Client: The target is a DUF6522 family protein from Roseobacteraceae: MKLSLANGQVTVDGADLAPLLAMEPDGLRRKMRDGDVRILSETGEGDDAGRQRVTFWTKQWRVRLTCDAEGVVVKQSRARIGP

The starting binder is this nanobody: EVQLQASGGGLVQAGGSLRLSCAASGRTSSIYEMAWFRQAPGKEREFVTAIIWSNGKTSYTDSVKGRFTISRDNAKNTVYLEMNSLKPEDTAVYYCATGAMSFRGGDIIIPRDNYWGQGTQVTVSS

Structure prediction before any mutation:
């Protein structure tokens, strides 16, 4: 998986993210519009300089993607956090 | 271009209460949510609670449900965290954060950094 890191923004393909949150792309879009997905975007500092981390939460799942300066995901984690 | 200012931390005995606040200024029209995170020494920063800006929907991590309450004042672009029945395990630096989000076709577009406030220390003594 690769993220786009252009123009001060992170772009995540919804088709890549949706399965990680156990849903279809159209379902993810609706949940985001309804405020049912929490999002955190972080730029790395110190030893993590040049890295970008993005975390997505639903009621059931936490998905965390860490990419390098080119946007290549180097670490991916998925944890169940609810029923 | 959003600035966040958190305040209200301090030292309190177990069972006590504190109220944190986080004021947002700047380009606040893009705010999707406001959230509180906390980080204890030697631990990863963890989610505590959030409120969705448009509809006021709240969420809480399980360890604070029933004890913590997030609220907002739309007119002041400010969120509050009421912390009751505090425990030593709640000791941490508390951070407020805001996120923006938009869509372009099937793509999800977010800023490279969420906007973060300076942390405020909460210490709960036994």
């Amino acid at each position: 998986m690769k993220l786009s890191l252009a123009n001060g923004q992170v772009t995540v393909d919804g088709a890549d993210l949706a399965p990680l949150l156990a849903m279809e792309p159209d379902g993810l879009r609706r949940k985001m519009r309804d405020g049912d997905v929490r999002i955190l975007s972080e730029t790395g500092e110190g030893d993590d300089a040049g890295r970008q981390r993005v975390t997505f939460w639903t009621k059931q799942w936490r998905v965390r993607l860490t990419c390098d300066a080119e946007g290549v995901v180097v670490k991916q984690s998925r944890a169940r956090i609810g029923p | 271009e959003v600035q966040l200012q958190a305040s209200g931390g301090g030292l309190v005995q177990a069972g006590g209460s504190l109220r944190l606040s986080c004021a947002a200024s700047g380009r606040t029209s893009s705010i999707y949510e406001m959230a509180w995170f906390r980080q204890a020494p030697g631990k990863e920063r963890e989610f505590v609670t959030a409120i969705i800006w448009s509809n006021g929907k709240t969420s809480y991590t399980d360890s604070v449900k029933g004890r913590f309450t997030i609220s907002r004042d739309n007119a002041k672009n400010t969120v509050y965290l009421e912390m009751n029945s505090l425990k030593p395990e709640d000791t941490a630096v508390y951070y407020c954060a805001t996120g923006a989000m938009s869509f372009r076709g099937g793509d999800i577009i977010i800023p490279r950094d969420n906007y973060w406030g300076q942390g405020t220390q909460v210490t709960v003594s036994s």

Consultant: All the structures and binding outcomes we discuss are computed predictions, not measurements.

Client: Numbering each chain sequentially, which way does affinity move with phenylalanine in place of the binder's Ile52?

Consultant: Upward, in the prediction, so this mutant becomes the incumbent, the design that takes the next edits. Both side chains rest on target Gly35 from CDR2. A flat ring may cover the glycine better, though the unchanged contact doesn't establish that.

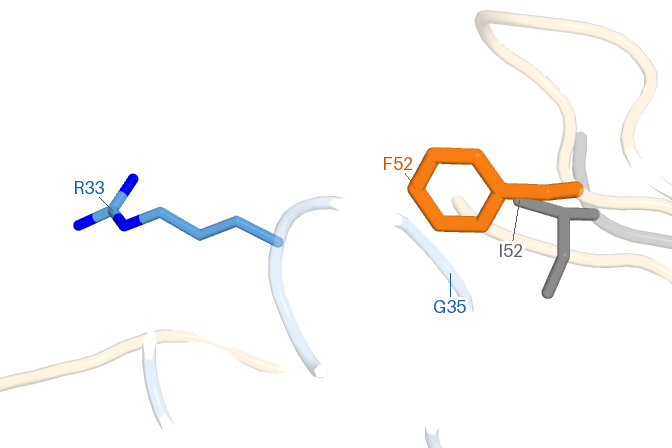
Phenylalanine in place of Ile52, with the old side chain gray, the new one orange, and target Arg33 and Gly35 blue. Dashes in these pictures mark polar contacts in a single prediction; only those that persist from model to model count as bonds in the text.

Client: Is complex formation favoured by asparagine in place of Asp107, proline in place of Arg112 and serine in place of Asn114, all in CDR3?

Consultant: It is predicted to be disfavoured, and the incumbent stays. Asn107 removes a negative charge near target Asp13. However, proline gives up arginine's packing against target Leu5, Gln9, Val10 and Gln52, and serine loses target Leu40. Those losses probably outweigh any electrostatic relief.

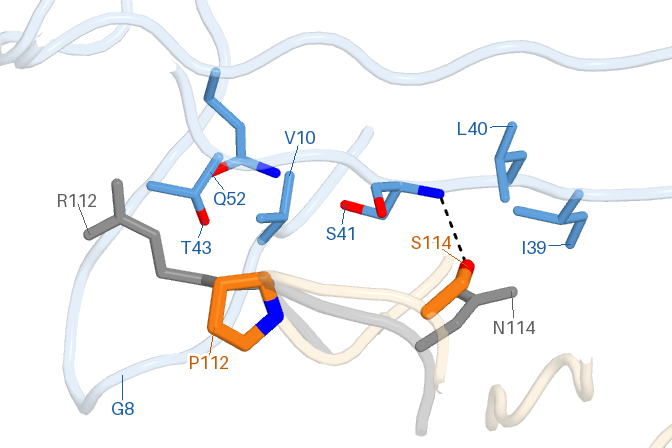
Proline in place of Arg112 and serine in place of Asn114, with target Gly8, Leu40, Ser41 and Gln52.

Client: What's the verdict on tyrosine in place of Ile108, valine in place of Ile109 and leucine in place of Ile110?

Consultant: Favourable: predicted binding improves, and all three carry forward. This CDR3 stretch keeps its backbone hydrogen bonds to Val10 and Val12 on a target strand. Tyr108 retains target Met32, adds Gly14 and Leu28, and hydrogen-bonds to the backbone of target Arg29. Val109 adds target Thr11, while Leu110 keeps the same partners. Tyrosine's reach is a plausible benefit, but it isn't tested alone.

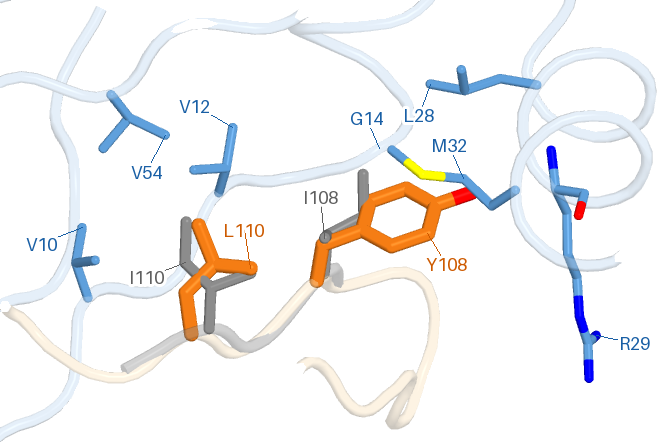
Tyrosine in place of Ile108 and leucine in place of Ile110, with target Val10, Val12, Leu28, Arg29 and Met32.

Client: Do glutamate in place of Tyr32, leucine in place of Ser54 and lysine in place of Arg112 weaken or strengthen the association?

Consultant: They greatly weaken the modelled association and are dropped. No reliable bound structure emerges, so only the old contacts offer clues. Tyr32 in CDR1 hydrogen-bonds to the target backbone at Met32 and Val37 and lies against Met32 and Ile39, greasy neighbours for a glutamate. Lysine may not reproduce Arg112's hydrogen bonding to target Gln52. Ser54 only grazes target Arg33.

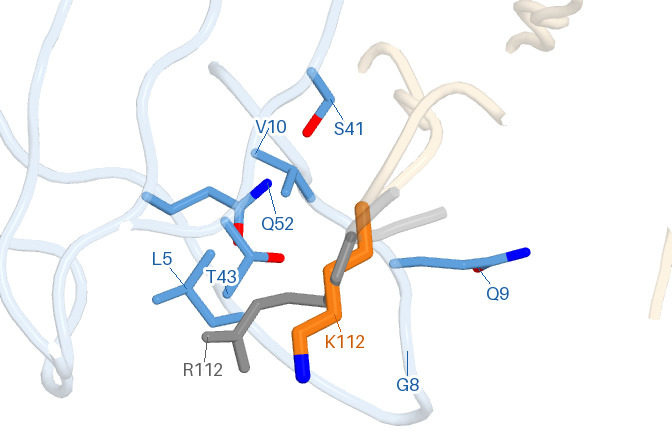
Lysine in place of Arg112, with target Leu5, Gly8, Gln9 and Gln52.

Client: With tyrosine in place of Phe103, would binding suffer?

Consultant: No, it is expected to improve, making this the incumbent. Either ring lies against target Arg29 from CDR3. A hydroxyl may suit that polar setting, but no new contact explains the gain.

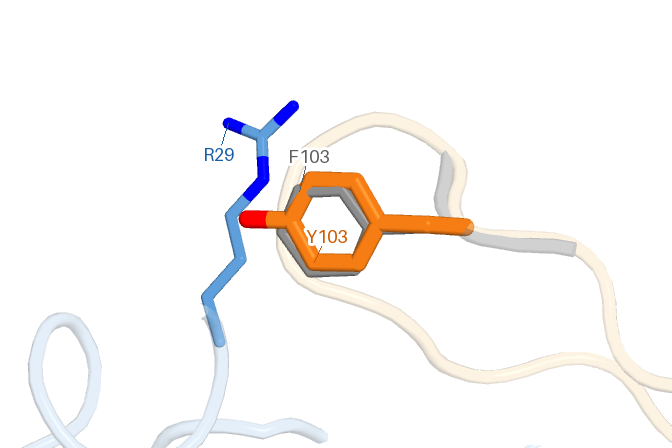
Tyrosine in place of Phe103, with target Arg29.

Client: Are leucine in place of Tyr108, tyrosine in place of Leu110 and tyrosine in place of Asp113 a help, a hindrance or neither?

Consultant: A major hindrance to predicted binding, so the incumbent stands. The mutant can't be placed on the target with confidence. Leucine lacks the hydroxyl that Tyr108 offers target Arg29. Tyrosine may be too bulky where Leu110 fits among target Val10, Ile39, Ser41 and Val54, and Asp113's hydrogen bonds to target Thr43 are also at risk.

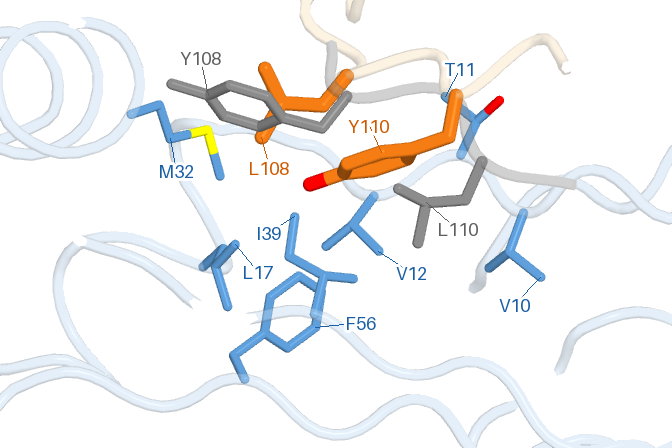
Leucine in place of Tyr108 and tyrosine in place of Leu110, with target Val10, Val12, Met32 and Ile39.

Client: Where does affinity go with tyrosine in place of Gly106, proline in place of Tyr108 and asparagine in place of Asp113?

Consultant: Sharply downward, as computed, and none is kept. Tyr106 reaches target Pro25, Asp26 and Arg29 but forfeits glycine's backbone bond to target Gly14. Pro108 stays on target Val12 and Met32 while losing Gly14, Leu28 and Arg29, and Asn113 hardly meets target Thr43. The loop probably seats poorly once it trades a flexible glycine away and acquires a rigid proline.

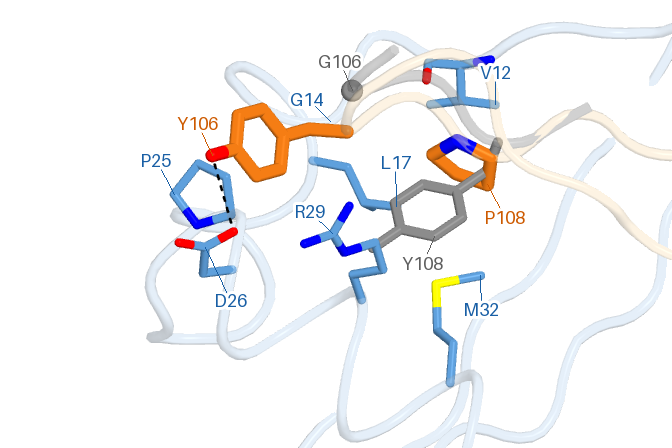
Proline in place of Tyr108 and tyrosine in place of Gly106, with target Val12, Pro25, Asp26, Arg29 and Met32.

Client: Is the complex favoured or disfavoured by glutamine in place of Lys57, threonine in place of Tyr103 and alanine in place of Gly106?

Consultant: Strongly disfavoured in the prediction, leaving the incumbent unchanged. Neutral glutamine cannot maintain CDR2's salt bridge to target Asp36, and the short threonine loses target Arg29. Ala106 preserves the backbone bond to target Gly14, so the other two edits look likelier causes, though neither is isolated.

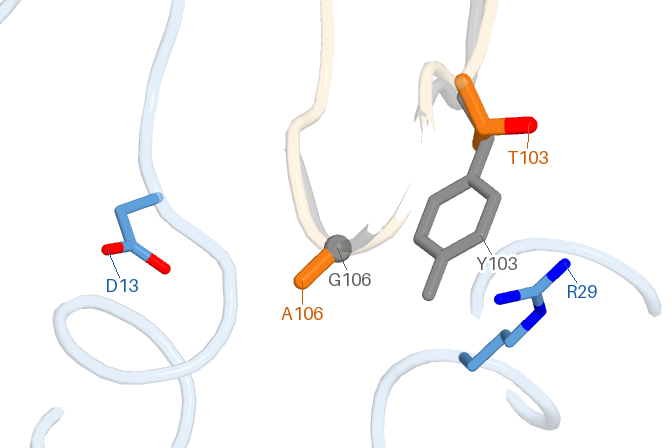
Alanine in place of Gly106 and threonine in place of Tyr103, with target Asp13 and Arg29.

Client: What's your verdict on aspartate in place of Gly99?

Consultant: Unfavourable, with much weaker predicted binding, so it is set aside. This CDR3 glycine has no lasting target contact, and aspartate only brushes target Arg38 and Ile39. Binder Asn55 also loses its bond to the backbone of target Asp34. In these surroundings, the charge may be partly buried without a partner.

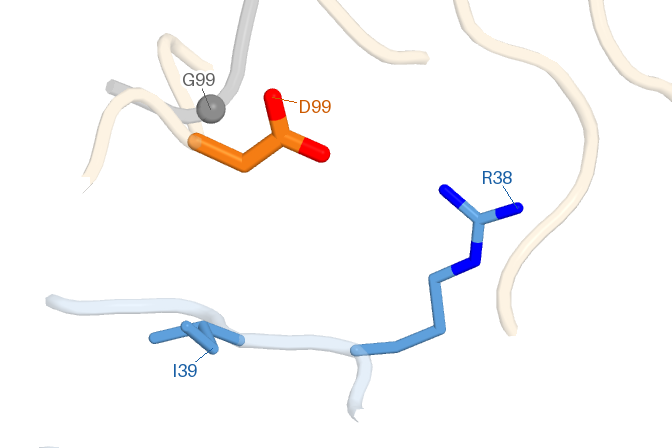
Aspartate in place of Gly99, with target Arg38 and Ile39.

Client: Does the mutant with threonine in place of Asn55, leucine in place of Ala100 and asparagine in place of Asp113 associate more weakly or more strongly?

Consultant: More strongly, as modelled, and it becomes the incumbent. Thr55 rests against target Asp34 instead of bonding to its backbone. Asn113 keeps the hydrogen bonds to target Thr43 and adds contact with target Glu42, where a neutral amide may be more welcome than an acid. Position 100 makes no persistent contact either way. The credit can't be divided.

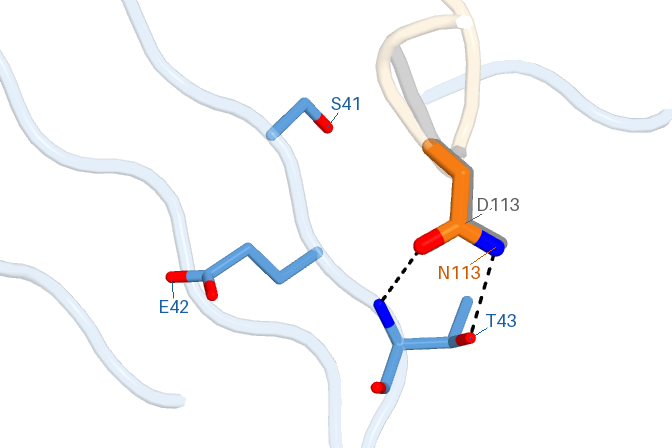
Asparagine in place of Asp113, with target Ser41, Glu42 and Thr43.

Client: Would binding suffer with glutamine in place of Glu33, alanine in place of Met101 and asparagine in place of Asp107?

Consultant: Yes, it is predicted to suffer, so the incumbent holds. Gln33 retains the bond to the backbone of target Ile39, and Asn107 again removes the like charge near target Asp13. Alanine, though, loses nearly all of methionine's contact with target Met32 and Ile39. Uncovering that hydrophobic patch is a plausible cost.

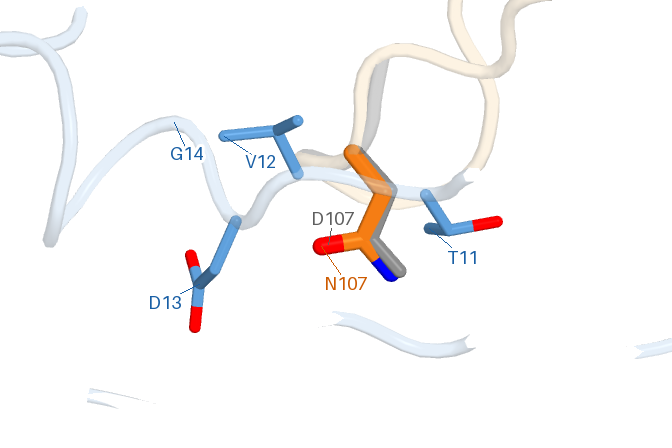
Asparagine in place of Asp107, with target Thr11 and Asp13.

Client: Would you call arginine in place of Tyr103, lysine in place of Tyr108 and arginine in place of Asn113 a help or a hindrance?

Consultant: A severe hindrance to computed binding, and they are discarded. There is no dependable structure to inspect. Both tyrosines contact target Arg29, so positive replacements could be repelled, and lysine seems a poor substitute for a ring against target Leu28 and Met32. Arg113 might also disturb the bonds to target Thr43.

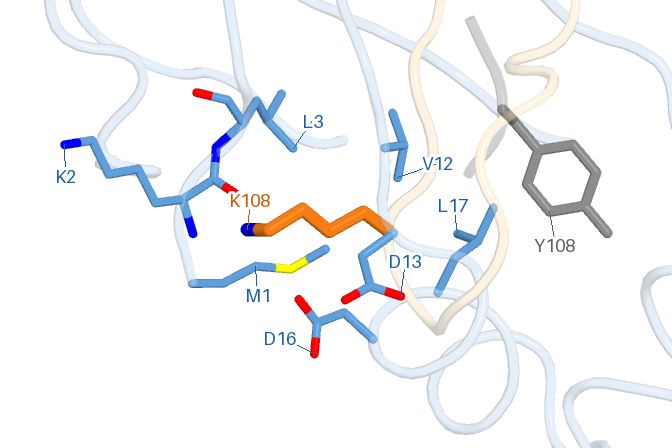
Lysine in place of Tyr108, overlaid on the incumbent's pose, with target Val12, Asp13, Asp16 and Leu17.

Client: Which way does affinity move with tyrosine in place of Glu33, isoleucine in place of Thr55 and glutamine in place of Asn114?

Consultant: Far downward, by prediction, so nothing carries forward. How this mutant would sit is uncertain. In the incumbent, Glu33 and Asn114 hydrogen-bond to a target strand at Ile39 and Ser41, where larger side chains may not fit. Isoleucine would also put a wholly nonpolar group beside target Asp34.

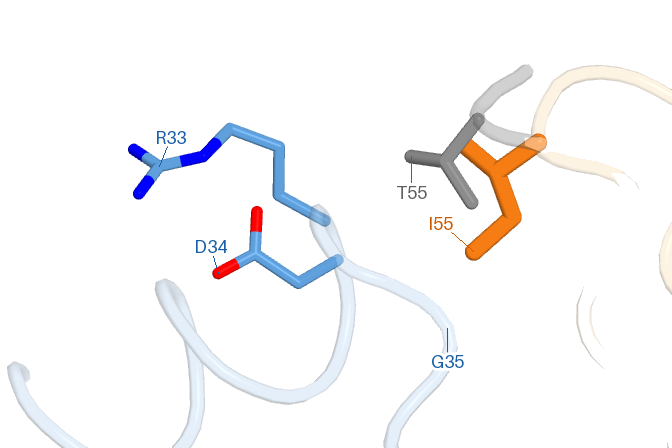
Isoleucine in place of Thr55, with target Arg33, Asp34 and Gly35.

Client: On the present incumbent, is complex formation favoured or disfavoured by aspartate in place of Gly99?

Consultant: Disfavoured, the prediction says, and the incumbent remains. Where glycine makes no stable contact, aspartate merely skims target Ile39, still without a hydrogen bond to the target. CDR2's contacts shift too: Phe52 exchanges target Val37 and Arg38 for Arg33 and Asp34, and Thr55 loses target Asp34.

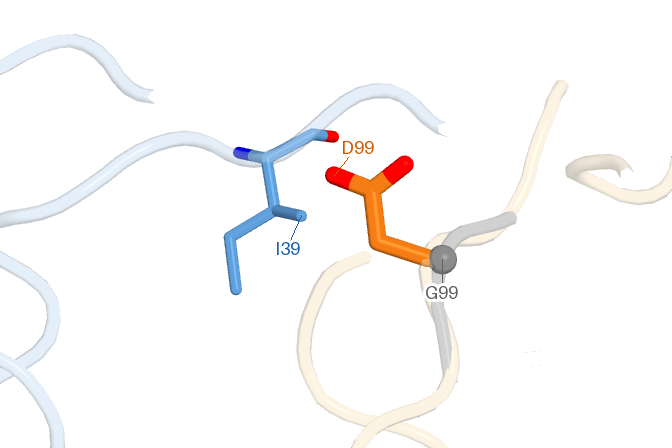
Aspartate in place of Gly99, with target Ile39.

Client: And the verdict on tyrosine in place of Asn114?

Consultant: Unfavourable, with weaker modelled binding, so it isn't adopted. Tyrosine keeps target Leu40 and the main-chain pairing with target Ser41, but its side chain bonds to the target backbone at Ile39 instead of Ser41. Binder Met101 loses target Ile39, and binder Asn113 loses target Glu42, suggesting that the ring crowds its neighbours.

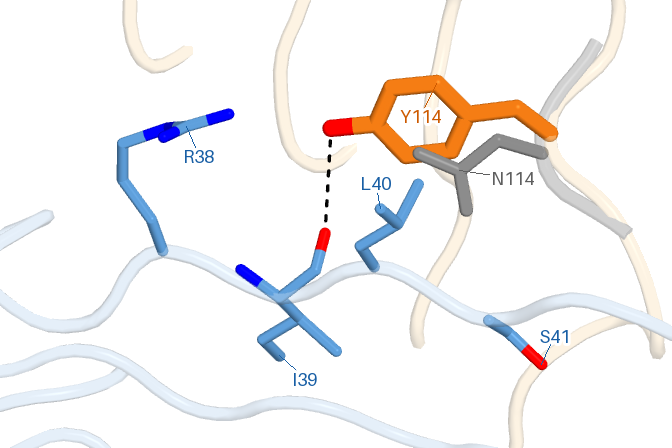
Tyrosine in place of Asn114, with target Ile39, Leu40 and Ser41.

Client: Do glutamine in place of Glu33, aspartate in place of Gly99 and alanine in place of Asn114 weaken or strengthen the association?

Consultant: They strengthen the predicted association, and all three are kept. Asp99 now sits against target Ile39 and hydrogen-bonds to target Ser41. Gln33 keeps its bond to target Ile39 and adds packing there. Ala114 gives up target Leu40 but holds Ser41 through its backbone. Elsewhere, Leu110 loses target Val10 and Val54, and Arg112 loses a bond to target Ser41.

Since aspartate alone lowers predicted binding, its companions appear to matter. Alanine may make room for it, and glutamine may remove a repelling charge nearby.

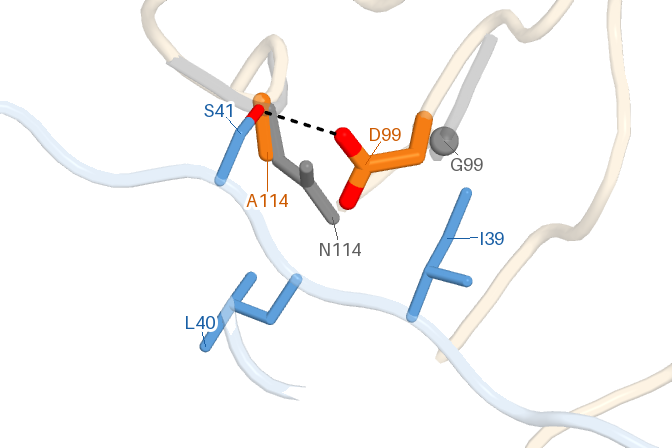
Alanine in place of Asn114 and aspartate in place of Gly99, with target Ile39, Leu40 and Ser41.

Client: Which design comes out best overall?

Consultant: That mutant, with a confidently modelled interface and far better predicted binding than the start. It carries Gln33, Phe52, Thr55, Asp99, Leu100, Tyr103, Tyr108, Val109, Leu110, Asn113 and Ala114.

Its sequence is: EVQLQASGGGLVQAGGSLRLSCAASGRTSSIYQMAWFRQAPGKEREFVTAIFWSTGKTSYTDSVKGRFTISRDNAKNTVYLEMNSLKPEDTAVYYCATDLMSYRGGDYVLPRNAYWGQGTQVTVSS

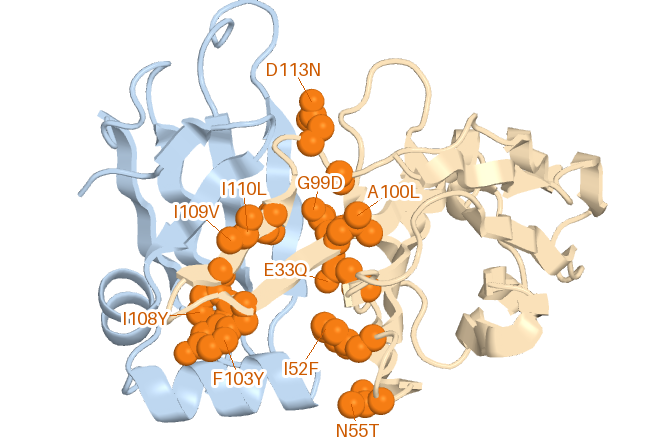
The final complex, with the target pale blue, the binder pale orange and the side chains that differ from the start as orange spheres.

Client: What does this target want from a binder?

Consultant: The predictions favour a CDR3 whose backbone at 106, 108, 110, 112 and 114 pairs with target Gly14, Val12, Val10, Gly8, Glu42 and Ser41. Along that loop, they favour tyrosines at 103 and 108 against the target helix around Arg29, aliphatic residues at 109 and 110, arginine at 112 for target Gln52, and a small hydrogen-bonding side chain at 113 for target Thr43.

Binder Tyr32 and Met101 cover the target's hydrophobic Met32 and Ile39. CDR2 does best with an aromatic ring at 52 over target Gly35 and a positive charge at 57 for target Asp36.

The predictions discourage bulk at binder position 114, and aspartate at 99 without companions such as Gln33 and Ala114. More tentatively, because the edits come in groups, they argue against removing the rings at 32, 103 or 108, shortening Met101, enlarging Leu110, or replacing Lys57 or Arg112.